Student: The target is the NIF system FeS cluster assembly NifU C-terminal domain-containing protein from Dermabacter: MGVGSDGSPASVGPHALPDHSQRAVPSLGHATPAPTSVTGAERALRWSVQGASLPLGWEPIAEALPQLERIVAEPHGLWVWLRAGYSWRNDAEAVREGLALMIAEAAPHLAEFESQIGVDRRVEAVRLAATDVIDGDLAPYIASHGGKVHIVGVEWGDAGPVVSVEFAGACKGCELSEVTLHLRIEKALAERVPALAEVRDATPRTAPRLFQGLFRRPPVSSS

The starting minibinder is: MKTEKEIRAEEISKELFDYMKENGLTIPSTMVKVFRRNNIPLDDDNHDFMKLALKKFKALIKEAQ

Here is the predicted structure of the unmutated complex.
């Protein structure tokens, strides 16, 4: 039962990968409903996950969970969709118990699972997380302070995922509210996706007219 | 006599104006980029400075029209 020399201390460098078999076992927290903008939202829940970091975009197959059509992991959450013929009223307790068993069995193998996840699955998981942050967690805040936010796209850049959004509905003189909203989205998304590189403002706008003749075509061709 | 806060806000507003002119960003996006580049907080505790810098930035835009 010994803890390795690199157990508890946070002094372990980024090159010293943790031994998942010696870490706290992941545990399920609370479940939240999906916002309507998530595909299949009426059959979906997200369980929060504490105690370990799950591979972003991991889609486990759990033979003991015949109720589920799909599972998608975030570092601190599990998205699940029910198959037809099941309901959260009848099946939530069994699903929670099955998910807890699944993550306990998976815990020693998370690094292996992570190495198998392609960029398309990771981008999809980031888009799902961003949708839930914007249309779920922050929806009341957005409506009360800044209007509307739309996800334009998600890509995996050199420094990690970039989520591009459009800001809409702000009134003239509301610039500081939009600054604050941008940062709140970025913070909330970074808590779910620690690898997040940026939330980028892709709102289509032109510079004030005085600039248009001089900088009509700023360079956009190279990164 | 200008305060240190006002002097700094004037400096930042000129940088905001130049950055927006070169990059074609919106006013809020320009504020995010320039404040981060200068390690200036973007939070409720720094709201008065943000408001002052924004006011001076908008004045430069208007003067250039």
């Amino acid at each position: 039962m010994g803890v390795g020399s690199d157990g508890s201390p946070a002094s372990v460098g980024p090159h010293a990968l943790p031994d998942h078999s010696q870490r706290a076992v992941p545990s399920l927290g609370h479940a939240t409903p999906a916002p309507t903008s998530v595909t299949g939202a009426e059959r979906a829940l997200r369980w929060s996950v504490q105690g370990a970091s799950l591979p972003l975009g991991w889609e486990p197959i759990a033979e003991a969970l015949p109720q589920l059509e799909r599972i998608v992991a975030e570092p601190h959450g599990l998205w699940v969709w029910l198959r037809a013929g099941y309901s959260w009223r009848n099946d939530a307790e069994a699903v929670r118990e099955g998910l807890a068993l699944m993550i306990a069995e998976a815990a020693p193998h998370l690094a292996e699972f992570e190495s198998q996840i392609g960029v398309d699955r990771r981008v999809e998981a980031v888009r799902l997380a961003a949708t839930d942050v914007i249309d779920g967690d922050l929806a009341p805040y957005i409506a009360s302070h800044g209007g509307k936010v739309h996800i334009v796209g998600v890509e995996w850049g050199d420094a990690g995922p970039v989520v591009s959004v459009e800001f809409a509905g702000a009134c003239k003189g509301c610039e500081l509210s939009e600054v604050t909203l941008h940062l709140r989205i970025e913070k909330a998304l970074a808590e779910r996706v620690p690898a997040l590189a940026e939330v980028r403002d892709a709102t289509p706008r032109t510079a004030p007219r005085l600039f248009q003749g001089l900088f009509r075509r700023p360079p956009v061709s190279s990164s | 006599m200008k305060t240190e806060k006002e002097i700094r806000a004037e400096e930042i507003s000129k940088e905001l104006f130049d950055y927006m002119k070169e990059n074609g960003l919106t006013i809020p996006s320009t504020m995010v980029k320039v404040f981060r580049r200068n390690n200036i907080p973007l939070d409720d505790d720094n709201h008065d400075f943000m408001k002052l810098a924004l006011k001076k930035f908008k004045a430069l835009i208007k003067e250039a029209q």

Where do they meet?

Tutor: The site spans target residues 175 to 215; positions up to 65 are the binder's. Binder helices 2 and 3 cover hydrophobic L176 and V179, a loop meets L183, and helix 1 reaches P208 and F211. Charged E175, E186, E198, D201 and R205 also take part. All structures and binding effects here are computed, with no experimental test.

Student: What about G to E at position 24, M to E at 31 and A to S at 64?

Tutor: G24 grazes R205 and A207, M31 rests on L176 and V179, and A64 brushes L210. Predicted binding is far weaker, with no reliable pose. A charge against the hydrophobic patch may be responsible, though the mutations are not separated.

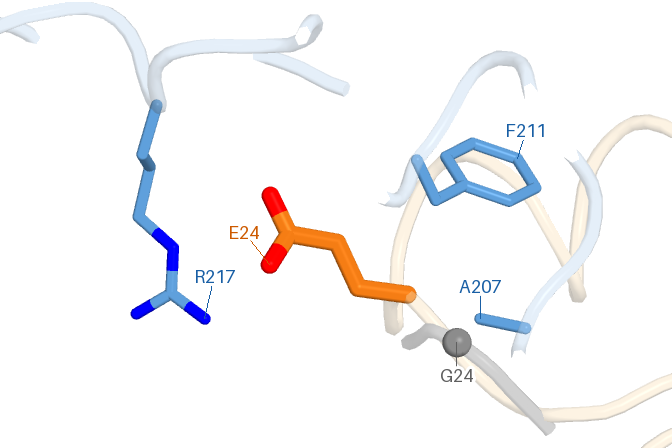
G to E at position 24 near target A207, F211 and R217, with the old residue gray, the new orange and the target blue. Throughout, dashed lines are the polar contacts of just the one model drawn; a bond that most other predictions lack is treated as absent in the text.

Student: And K to E at position 21 with R to E at 36?

Tutor: K21 lies against F211, and R36 forms a salt bridge with E186. This mutant comes out behind in the prediction. E21 has no steady contact, and E36 sits near E186, probably repelling it.

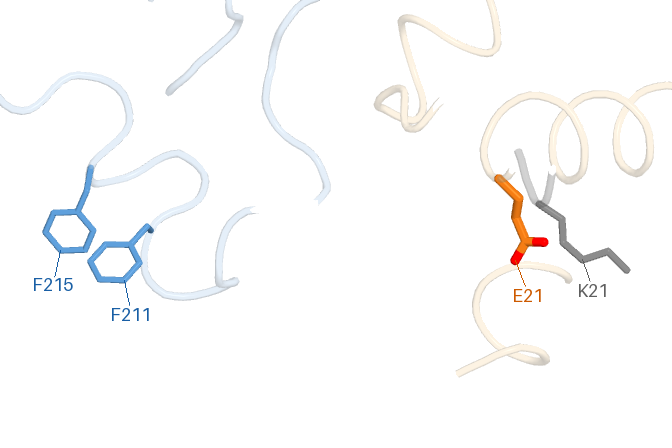
K to E at position 21, with target F211 and F215.

Student: How about N to H at position 23 and T to D at 26?

Tutor: N23 has no lasting contact, while T26 touches R205. Predicted binding is improved, making this the best design so far. D26 adds a salt bridge to R205, the likelier cause since H23 makes no steady contact. Binder F35 also settles onto V179 and L183, while S29 loses D201.

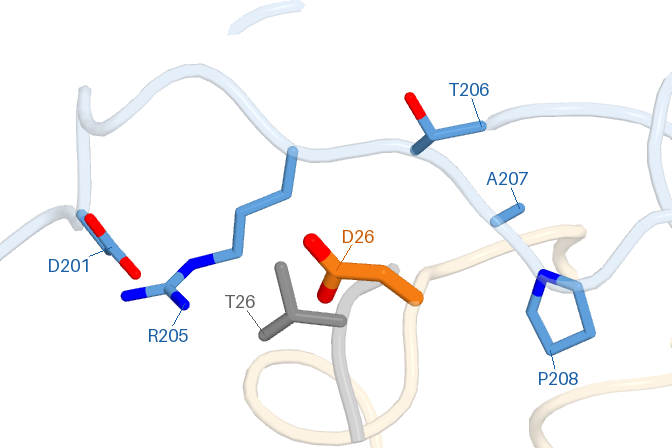
T to D at position 26, with target D201, R205 and P208.

Student: From there, V to T at position 32 and H to V at 47?

Tutor: V32 sits against V179 and H182, and H47 against L176. The mutant is predicted to bind far worse and cannot be placed confidently. Threonine's hydroxyl may suit the nonpolar contact poorly, or V47 may fall short of L176.

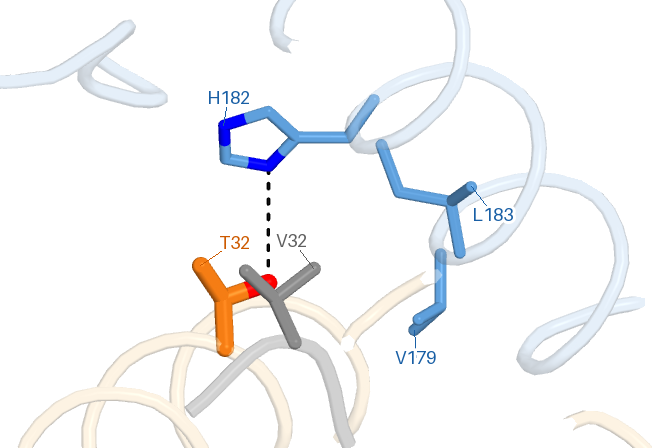
V to T at position 32, with target V179, H182 and L183.

Student: What of E to D at position 22 and I to V at 61?

Tutor: E22 skims F215, and I61 leans on P208. Predicted binding is greatly reduced. D22 has no steady contact, V61 meets F211 instead, and binder L42 loses its backbone hydrogen bond to R184. The shorter side chains may shift the binder's seating.

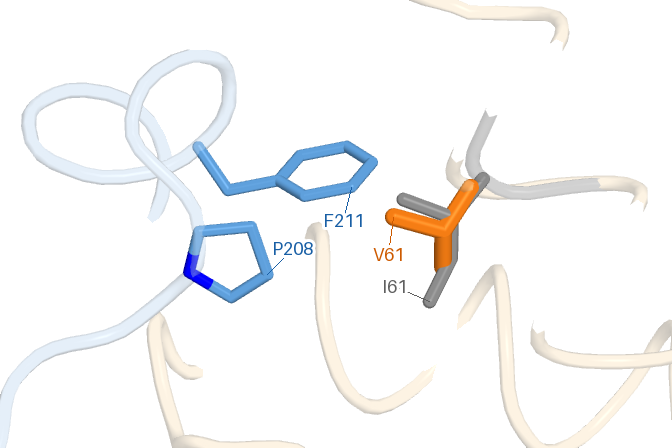
I to V at position 61, with target P208 and F211.

Student: And E to Q at position 22, A to Y at 64 and Q to M at 65?

Tutor: The original contacts are light: E22 with F215, A64 with L210, and Q65 with P208 and L210. The mutant comes out far behind in the prediction, without a dependable pose. Tyrosine might crowd this edge, but the contacts do not settle the cause.

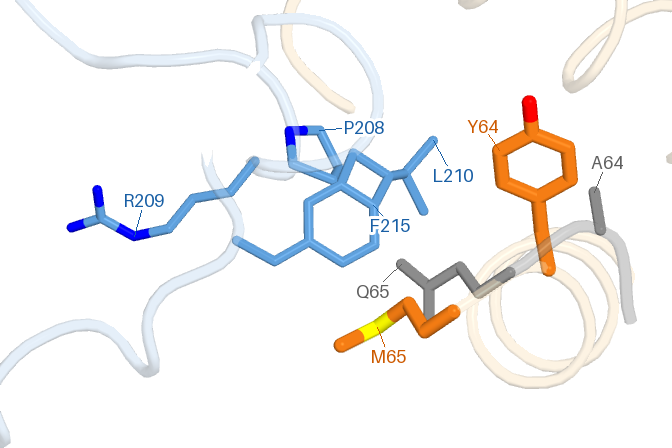
A to Y at position 64 and Q to M at 65, with target P208, L210 and F215.

Student: What about L to W at position 25 and K to H at 33?

Tutor: L25 just reaches A207 and P208, as K33 does E198. The pair is expected to reduce affinity sharply. No convincing pose emerges, and such faint contacts leave the reason unclear.

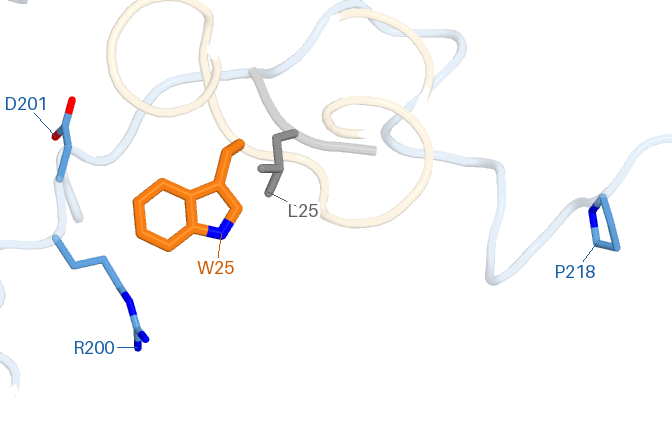
L to W at position 25, with target R200, D201 and P218.

Student: And M to A at position 50?

Tutor: M50 presses against L176. Predicted binding is much weaker. A50 still touches L176, but binder M31 loses that contact, F35 loses V179, and L42 gains packing while losing its hydrogen bond to R184. Methionine's bulk apparently supports the surrounding interface.

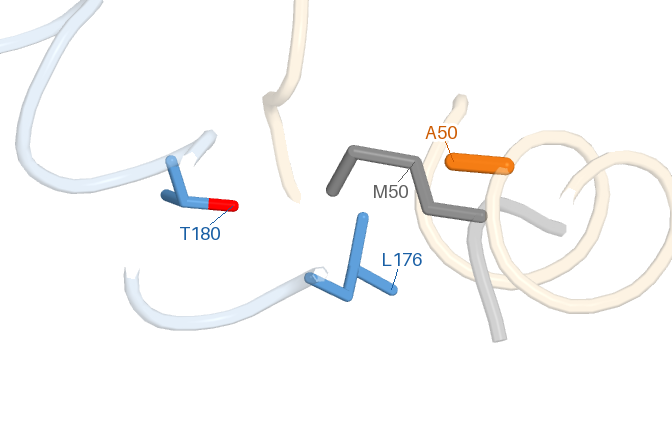
M to A at position 50, with target L176 and T180.

Student: How about I to Y at position 27 and M to F at 31?

Tutor: I27 contacts E175, while M31 covers L176 and V179. This mutant is predicted to bind much worse, and its placement is uncertain. Rigid rings may not fit where aliphatic chains do.

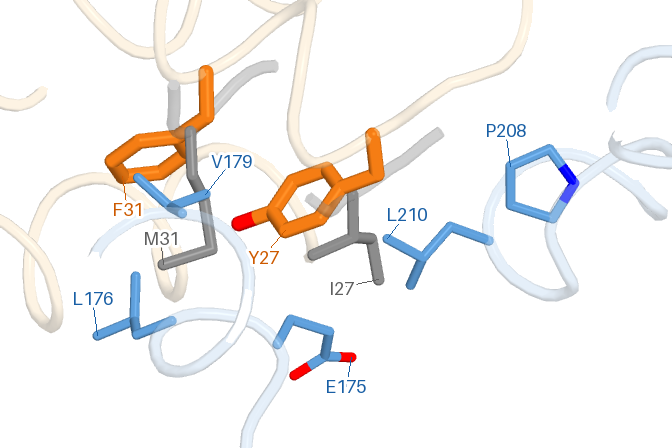
I to Y at position 27 and M to F at 31, with target E175, L176 and V179.

Student: What does S to R at position 29 do?

Tutor: S29 has no steady contact in the best design so far. The mutation is expected to enhance affinity and is carried forward. R29 forms a salt bridge with D201 and hydrogen bonds to the backbones of D201 and T203. These presumably outweigh the nearby positive charge of R205 and binder I61's lost contact with P208.

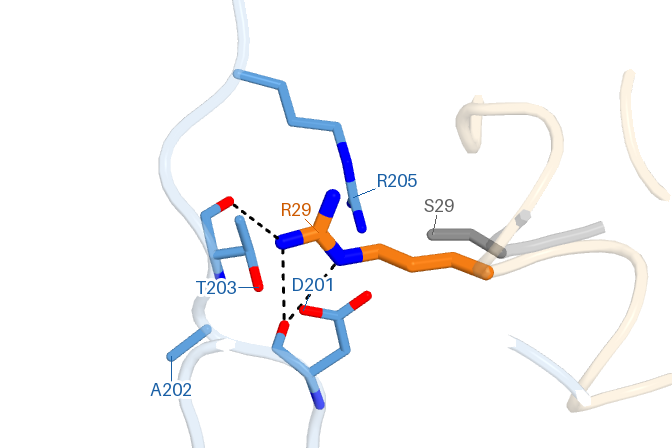
S to R at position 29, with target D201, T203 and R205.

Student: And V to N at position 32 with R to V at 36?

Tutor: V32 nestles among V179, H182 and L183, and R36 pairs with E186. Predicted binding is sharply reduced, with no trustworthy pose. A polar amide on the hydrophobic patch and a missing salt bridge could both contribute.

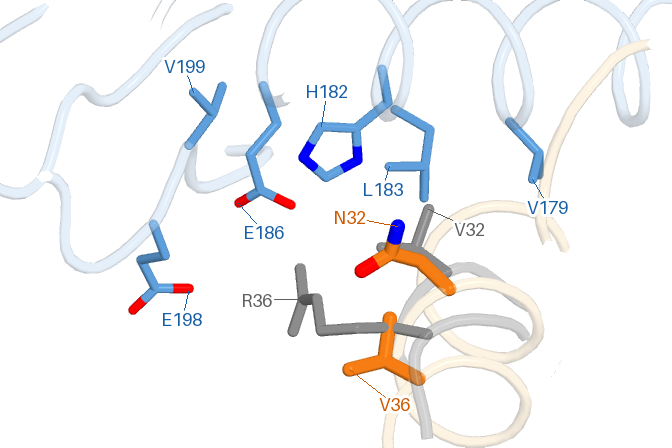
V to N at position 32 and R to V at 36, with target V179, H182, L183 and E186.

Student: What about L to H at position 54?

Tutor: L54 only brushes E175 and L176. Predicted binding is essentially unchanged, so the best design so far keeps leucine. H54 hydrogen bonds to E175, perhaps just repaying the cost of taking polar groups out of water.

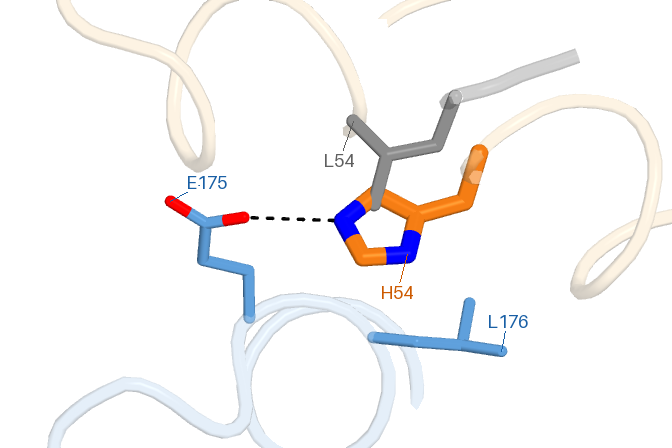
L to H at position 54, with target E175 and L176.

Student: And I to K at position 27, P to E at 28 and H to V at 47?

Tutor: I27 touches E175, P28 touches R205, and H47 touches L176. In the prediction this mutant comes out far behind, lacking a settled pose. The new charges look complementary, but losing proline may disturb the start of helix 2. V47 is also suspect, as both mutants carrying it fare poorly, though it is never isolated.

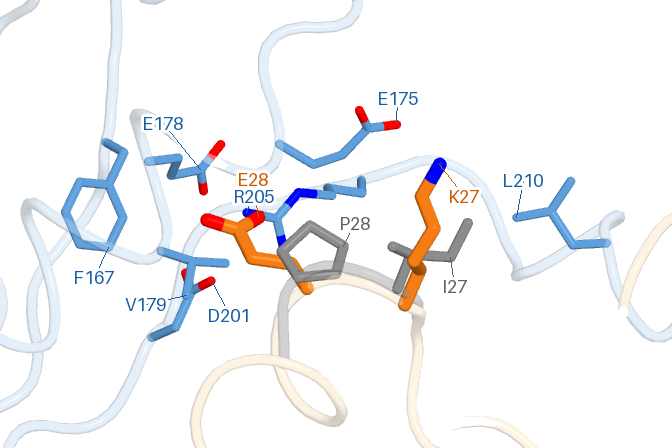
P to E at position 28 and I to K at 27, laid onto the earlier design's pose, with target E175, E178 and R205.

Student: How about K to H at position 21, M to V at 31 and V to L at 32?

Tutor: K21 meets F211, M31 spans L176 and V179, and V32 contacts V179, H182 and L183. Predicted binding is far weaker. H21 adds F215 and L32 keeps valine's partners, but V31 misses L176. Binder F35 loses its packing and K33 its salt bridge to E198, suggesting that shape matters along helix 2 as well as hydrophobicity.

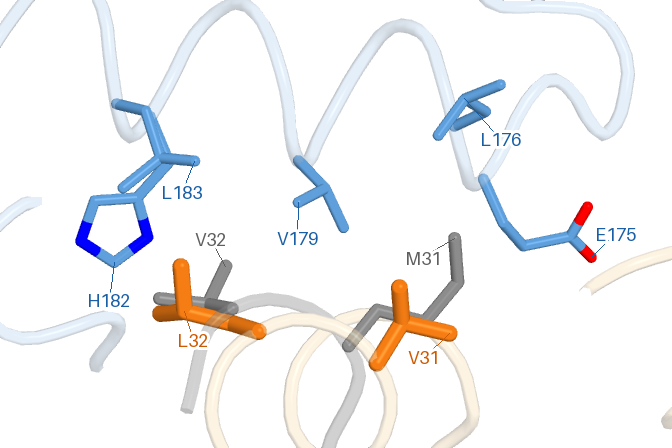
V to L at position 32 and M to V at 31, with target L176, V179, H182 and L183.

Student: And R to K at position 36, L to A at 42 and L to H at 54?

Tutor: R36 pairs with E186, L42 lies on L183 and R184 with a backbone hydrogen bond to the latter, and L54 grazes E175 and L176. This mutant is predicted to bind better, and all three mutations are kept. K36 retains the salt bridge and adds packing against L183 and E186. A42 touches T180 and L183 and keeps the backbone bond, while H54 hydrogen bonds to E175. Binder D44 gains a salt bridge to R184, and K51 meets L176 as M31 and H47 leave it. Since H54 alone is neutral, the gain probably involves K36 or A42, perhaps through a closer fit.

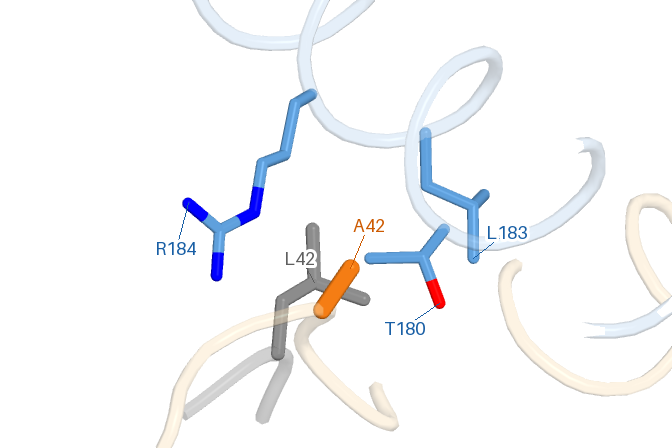
L to A at position 42, with target T180, L183 and R184.

Student: Which design is best overall?

Tutor: That one, carrying D26, H23, R29, K36, A42 and H54. It is predicted to bind far better than the start, with a confidently modelled interface: MKTEKEIRAEEISKELFDYMKEHGLDIPRTMVKVFKRNNIPADDDNHDFMKLAHKKFKALIKEAQ

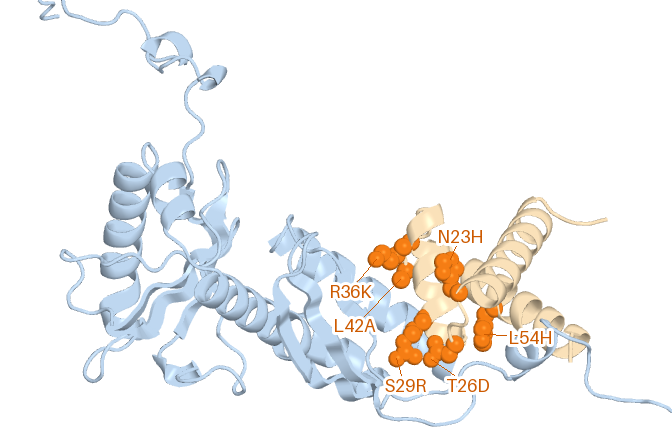
The final complex, with the target pale blue, the binder pale orange and side chains that differ from the start as orange spheres.

Student: So what does this target want from a binder?

Tutor: The predictions favor a closely fitted hydrophobic center, with binder M31, V32, F35, A42 and M50 over target L176, V179 and L183, while M20 and K21 cover P208 and F211. Around it they favor complementary charges: binder D26 with R205, R29 with D201, K33 with E198, K36 with E186, D44 with R184 and K58 with E175.

The clearest evidence, from single mutations, supports arginine at 29 and keeping methionine's bulk at 50. Less certainly, because the mutations come in groups, the predictions disfavor polar or reshaped side chains at 31 and 32, losing the positive charge at 36, and large aromatic rings at 25, 27 or 64.